# Substitutions in a minibinder against a HicB family antitoxin

The target was a type II toxin-antitoxin system HicB family antitoxin from Verrucomicrobiota.

Target sequence: MKTIHAVFQNDGEWFIARCLDLPVTTQGKTLAAAKKNLQEAVELYLETWGKSKKFRPAREVYLTSMEVSG

Starting binder sequence: MSPVVLFEKAIFKKSKELGYEPKHPLYSRDMGALEGVPREEAAKKFKEVFDEGVEEIEDEEERKFFEENKEDFLKAFLKYWDEANQ

Backbone model:
């Protein structure tokens, strides 16, 4: 069993699930669907590529918001 | 299996077969709207999503890899689509 980290964003129509540790992104109409799709896609990625590179997930992940000029 | 996951399956498995590990995700948001649609519509959407994702890749080598093998990726997606809808 491996642990991965993900960020979920709601754009008003879809929940977008982005894996922080692997190049995998999915979506769903609900948070639960987006999470399920991401888990399945990450499992496929690891099945396909799991031995070809070092997998080093972050130990801790911090998420914050900040204001910027633009 | 969701069309979103079928899209990813086609990308990962065909890339492995062709000997190239993707470094960037291809964004498959619009694939989620395809549940229950005809095969022709799924193929059209695949091509649109594929092209959109490839345009966002800054890595020339990776972009060229996907562009050159687009038909192989489409065939893989349709194979998995057919298997999922039997």
């Amino acid at each position: 069993m491996k642990t991965i980290h993900a960020v979920f964003q709601n754009d008003g129509e879809w929940f977008i699930a982005r894996c922080l540790d692997l190049p995998v992104t999915t979506q769903g109409k609900t948070l639960a669907a987006a999470k399920k799709n991401l888990q399945e896609a990450v499992e496929l990625y690891l099945e396909t590529w799991g031995k070809s590179k070092k997998f080093r997930p972050a130990r801790e992940v911090y998420l914050t918001s900040m204001e910027v000029s633009g | 299996m969701s069309p979103v996951v079928l899209f990813e399956k086609a990308i990962f498995k065909k890339s492995k077969e062709l000997g190239y590990e993707p470094k960037h995700p291809l964004y498959s948001r619009d694939m989620g709207a395809l549940e229950g649609v005809p095969r022709e519509e799924a193929a059209k959407k695949f091509k649109e999503v594929f092209d959109e994702g490839v345009e966002e890749i800054e890595d020339e080598e990776e972009r060229k890899f996907f562009e050159e093998n687009k038909e192989d990726f489409l065939k893989a997606f349709l194979k998995y689509w057919d298997e999922a809808n039997q």

All structures and outcomes described here were predicted by computation rather than measured.

## Round 1: S28K

Ser28, in a binder loop, made a backbone hydrogen bond to target Gln27. Scoring S28K suggested essentially unchanged binding, and the starting design remained the running best.

Lys28 found no lasting partner. Binder Glu8 and Asp30 gained hydrogen bonds to the target, while binder Arg29 lost its packing against target Trp14 and Gln27, so gains and losses may have cancelled.

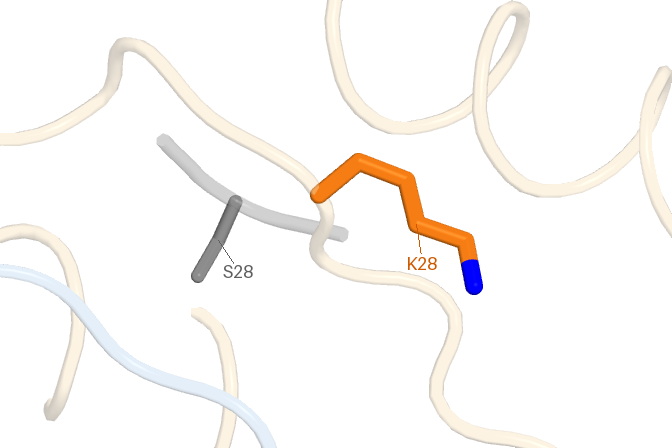
S28K, with the old binder overlaid on the new pose, the old side chain gray and the new one orange; target residues, blue in other close-ups, are too distant to appear. Throughout, dashed lines are the polar contacts of just the one model drawn; the text counts only contacts that most of the models share.

## Round 2: F12L, K16L and Y20F

In the binder's first helix, Phe12 lay against target Val24, Leu44, Tyr45 and Thr48, while Lys16 touched target Thr48 and Trp49 and hydrogen-bonded to the Thr48 backbone. Binder loop residue Tyr20 grazed Trp49. In terms of predicted binding, the combination was a step backward from the running best.

The variant could not be placed reliably on the target. Lost aromatic bulk at position 12 may have contributed, but no substitution could be blamed individually.

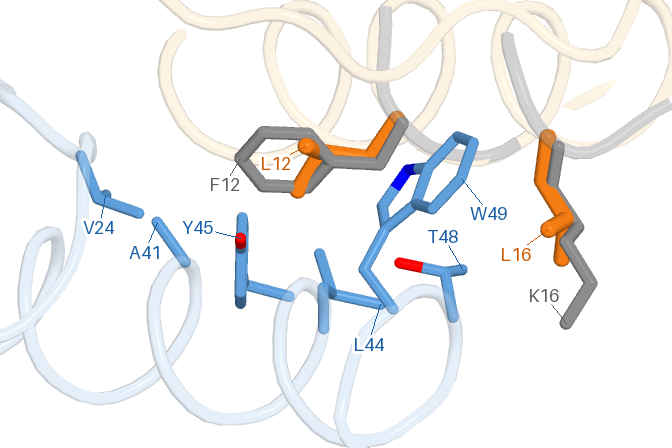
F12L and K16L with target Val24, Ala41, Leu44, Tyr45, Thr48 and Trp49.

## Round 3: S15M, K16V and R29Y

Binder Ser15 brushed target Trp49, and its neighbour Lys16 engaged target Thr48 and Trp49. Arg29, in the binder's second helix, formed a salt bridge with target Asp11 and contacted target Trp14 and Gln27. Of the running best and this variant, the better predicted binder was the running best, by far.

No dependable binding arrangement emerged, leaving no contacts to explain the loss.

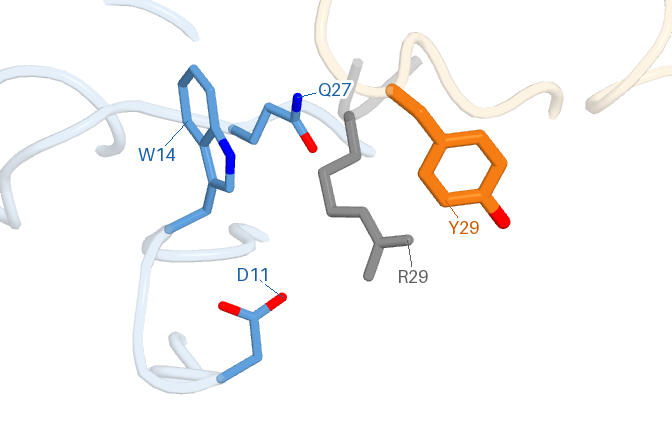
R29Y with target Asp11, Trp14 and Gln27.

## Round 4: R29K

Besides pairing with target Asp11, binder Arg29 leaned on target Trp14 and Gln27 and made a backbone hydrogen bond to the latter. According to the prediction, the R29K variant bound far better than the running best, which it replaced.

Lys29 kept only the backbone bond, but binder Tyr27 gained packing and a hydrogen bond with target Gln27. A slimmer side chain of the same charge may have let the adjoining loop settle against the target's strand.

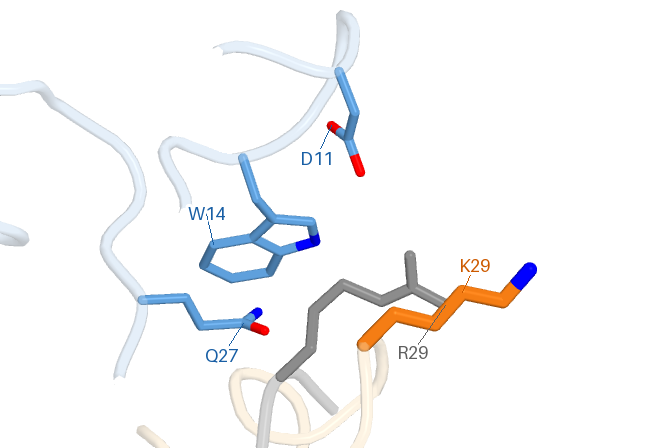
R29K with target Asp11, Trp14 and Gln27.

## Round 5: F12W

Binder Phe12 occupied the largely hydrophobic patch formed by target Val24, Leu44, Tyr45 and Thr48. Scoring F12W suggested poorer binding than that of the running best.

Trp12 retained those contacts and reached target Ala41, which binder Glu8 no longer touched. The larger ring probably crowded a site that phenylalanine already filled well.

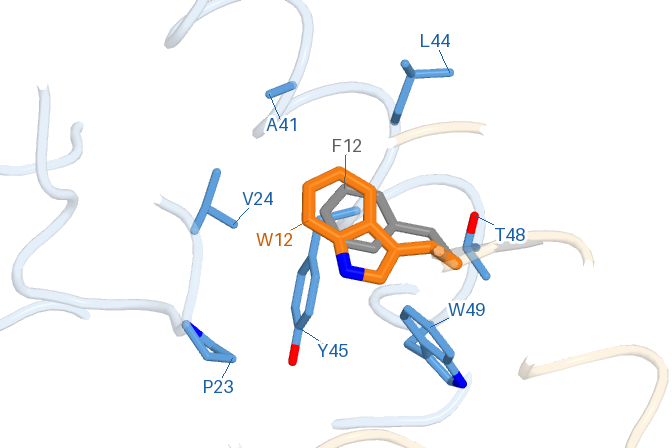
F12W with target Pro23, Val24, Ala41, Leu44, Tyr45, Thr48 and Trp49.

## Round 6: K23I

Lys23, in a binder loop, made only glancing contact with target Pro23. In terms of computed binding, K23I was a step back from the running best.

Ile23 was equally peripheral, and binder Tyr27 lost its hydrogen bond to target Gln27. A branched side chain may have changed the loop's shape, with consequences further along the chain.

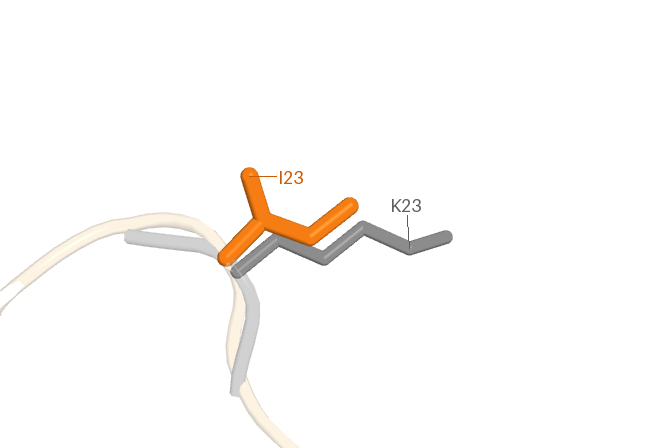
K23I, with no target residue near enough to be drawn.

## Round 7: E8Q

Glu8, in the binder's first helix, rested against target Ala41. Of the running best and the E8Q variant, the better predicted binder was the variant, so E8Q was carried forward with R29K.

Gln8 kept that contact and hydrogen-bonded to the backbone of target Thr25, although binder Phe12 lost touch with target Thr48. A neutral amide is easier to bury than a carboxylate and can donate hydrogen bonds, which plausibly suited this spot.

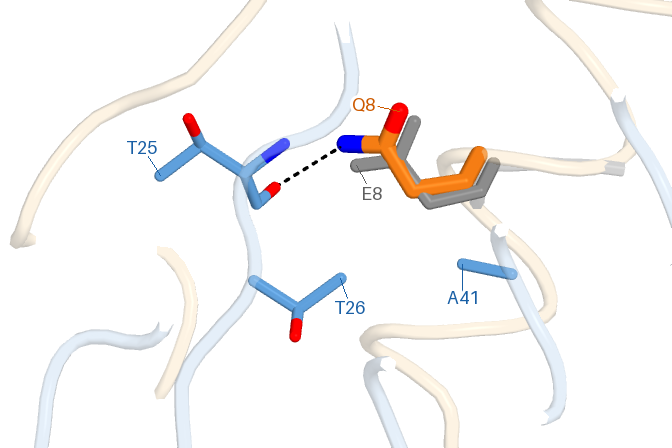
E8Q with target Thr25, Thr26 and Ala41.

## Round 8: V5E

Binder Val5, early in the first helix, sat against Asn37 and Glu40 on the target's helix. The prediction had the V5E variant binding far worse than the running best.

Glu5 put a negative charge beside target Glu40. Binder Gln8 and Tyr27 lost their hydrogen bonds to the target, and binder Phe12 parted from target Val24, suggesting that repulsion disturbed the wider interface.

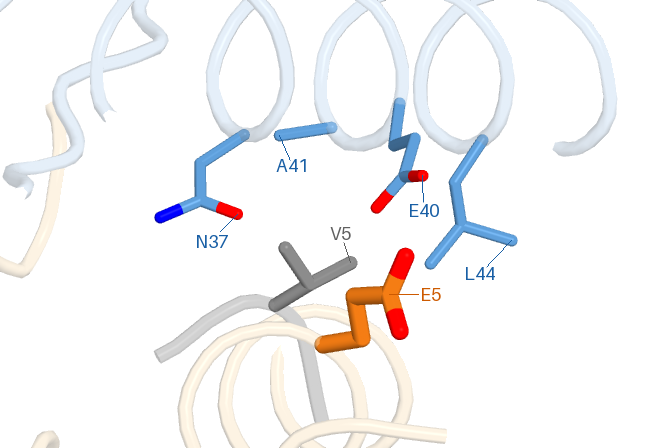
V5E with target Asn37, Glu40, Ala41 and Leu44.

## Round 9: V4I, M31L and V49A

In the binder, first-helix Val4 contacted target Thr26, second-helix Met31 skimmed target Gln27, and third-helix Val49 had no consistent target partner. Scoring the combination suggested better binding, and it became the running best.

Ile4 lay against target Gln27, Leu31 remained marginal, and Ala49 stayed off the interface. Binder Lys29 gained a salt bridge with target Asp11, while binder Gln8 lost its bond to target Thr25. The altered packing and salt bridge may have helped, but the substitutions' individual shares were unknown.

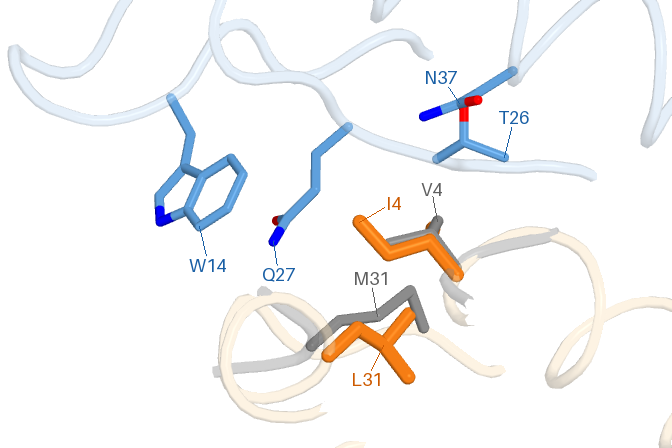
V4I and M31L with target Trp14, Thr26, Gln27 and Asn37.

## Round 10: K23P

The binder's Lys23 still only grazed the target's Pro23. In terms of modelled binding, K23P was a large step backward from the running best.

The new proline also made little contact. Despite new polar contacts elsewhere, binder Tyr27 lost its packing with target Ile16 and Thr26, and binder Met1 left target Leu44. Proline restricts the backbone and, like isoleucine here, may have distorted the loop carrying Tyr27.

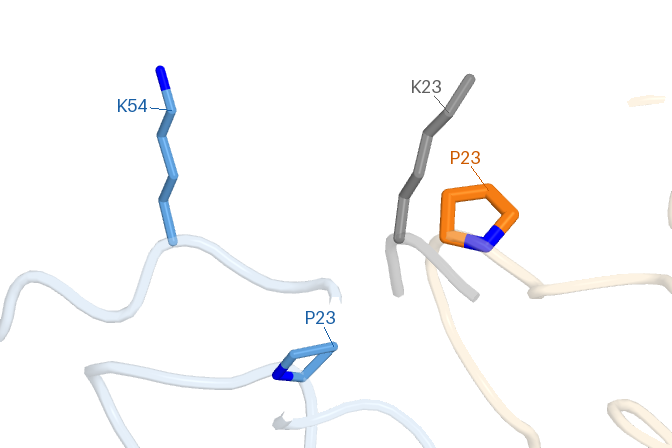
K23P with the target's Pro23 and Lys54.

## Round 11: V54A

Val54, in the binder's third helix, had no persistent contact with the target. Of the running best and the V54A variant, neither was clearly the better predicted binder, so valine stayed.

Ala54 likewise did not engage the target, which probably explained why trimming this side chain mattered little.

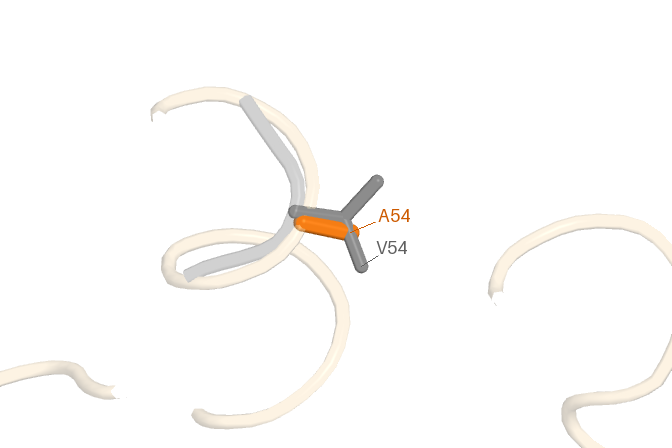
V54A, with no target residue close enough to appear.

## Round 12: K16V

Binder Lys16 lay along target Thr48 and Trp49 and hydrogen-bonded to the Thr48 backbone. According to the prediction, the K16V variant bound worse than the running best.

Val16 touched both residues but lacked the hydrogen bond. Binder Lys13 also lost its bond to Thr48, and binder Met1 its contact with target Leu44. Valine branches close to the backbone and tends to suit helices poorly, so it may have unsettled this one.

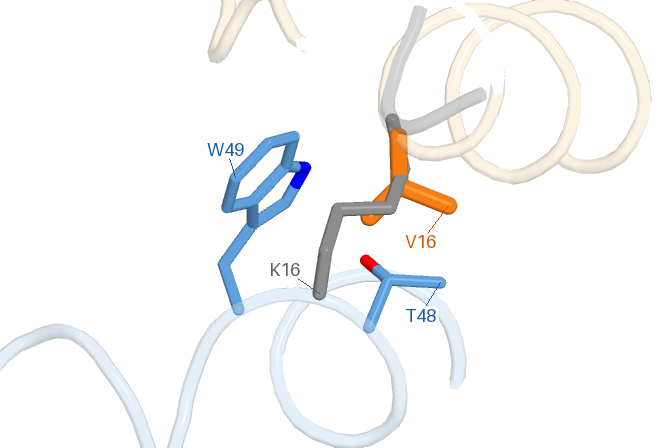
K16V with target Thr48 and Trp49.

## Round 13: K16A

This substitution shortened the same binder lysine, the partner of target Thr48 and Trp49, to alanine. Scoring K16A suggested about the same binding, and the running best was retained.

Ala16 touched only Trp49, but contacts elsewhere survived. The lysine's hydrogen bond thus appeared dispensable, and valine's penalty more likely arose from its shape, since alanine fits helices well.

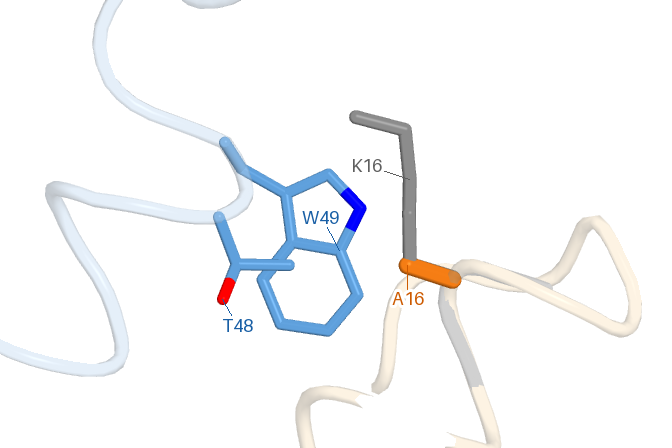
K16A with target Thr48 and Trp49.

## Round 14: S15Y

Ser15, in the binder's first helix, by now rested against target Trp49. In terms of expected binding, S15Y was a major step backward from the running best.

Tyr15 still met Trp49, and binder Pro22 gained contact with target Tyr45. These contacts did not explain the loss, though the bulky ring may have fitted awkwardly.

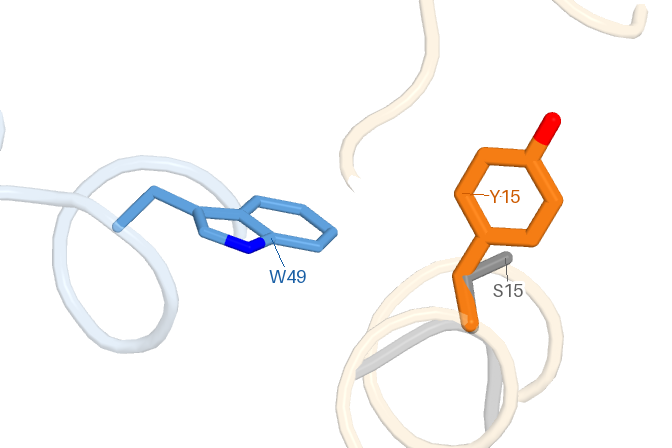
S15Y with target Trp49.

## Round 15: P25Y

Pro25, in the binder's loop, nestled against target Pro23, Val24 and Thr25. Between the running best and the P25Y variant, the running best was predicted to bind far better.

Of those partners, Tyr25 kept only Pro23, and binder Lys29 lost contact with target Ile16. Proline's compact, rigid ring probably both fitted this surface and shaped the loop, which contacts gained elsewhere could not make up for.

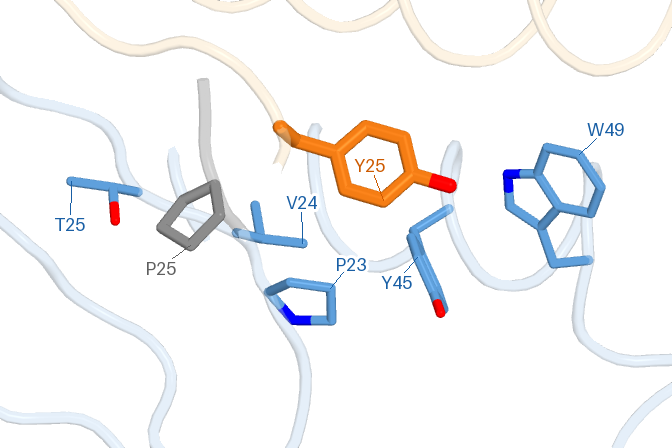
P25Y with target Pro23, Val24, Thr25, Tyr45 and Trp49.

## Round 16: E21V

Binder loop residue Glu21 hydrogen-bonded to target Tyr45 and touched target Trp49 and Lys54. According to the prediction, the E21V variant bound much like the running best, so it was not carried forward.

Val21 kept only the Trp49 contact, while binder Phe12 regained target Thr48. Either the hydrogen bond contributed little or the extra packing may have offset its loss.

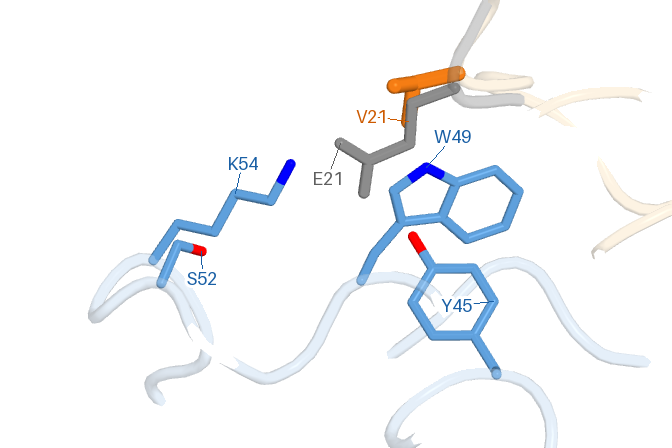
E21V with target Tyr45, Trp49, Ser52 and Lys54.

## The final design: V4I, E8Q, R29K, M31L and V49A

The overall best design came from round 9. It was predicted to bind far better than the starting design, and its interface was modelled with confidence.

Final binder sequence: MSPIVLFQKAIFKKSKELGYEPKHPLYSKDLGALEGVPREEAAKKFKEAFDEGVEEIEDEEERKFFEENKEDFLKAFLKYWDEANQ

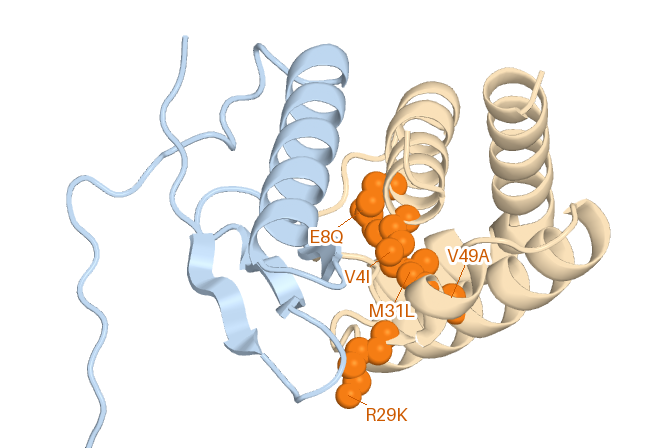
The whole final complex, with the target pale blue, the binder pale orange and the side chains that differ from the start as orange spheres.

## What the predictions favoured for this target

The binder's first helix covered the target's helix and nearby Trp49. Predictions favoured phenylalanine over tryptophan at binder position 12, against target Val24, Leu44 and Tyr45. They preferred uncharged Val5 and Gln8 in the binder to glutamates, especially beside target Glu40, and small Ser15 to tyrosine. Binder Lys13 paired with target Glu47 but was never varied.

The binder's loop and second helix engaged the target's strands through Pro25, Tyr27 and Lys29. Proline was strongly favoured over tyrosine at position 25, as was lysine over arginine at 29. Tyr27 was never substituted, but its hydrogen bond to target Gln27 appeared with a large predicted gain and vanished in some poorer variants. Binder Ile4, Leu31 and Ala49 were supported only as a group.

The binder tolerated alanine at positions 16 and 54 and valine at 21. The predictions argued against negative charge at position 5, extra aromatic bulk at 12, 15 or 25, valine at 16, and isoleucine or proline at 23, where even a residue with little target contact mattered.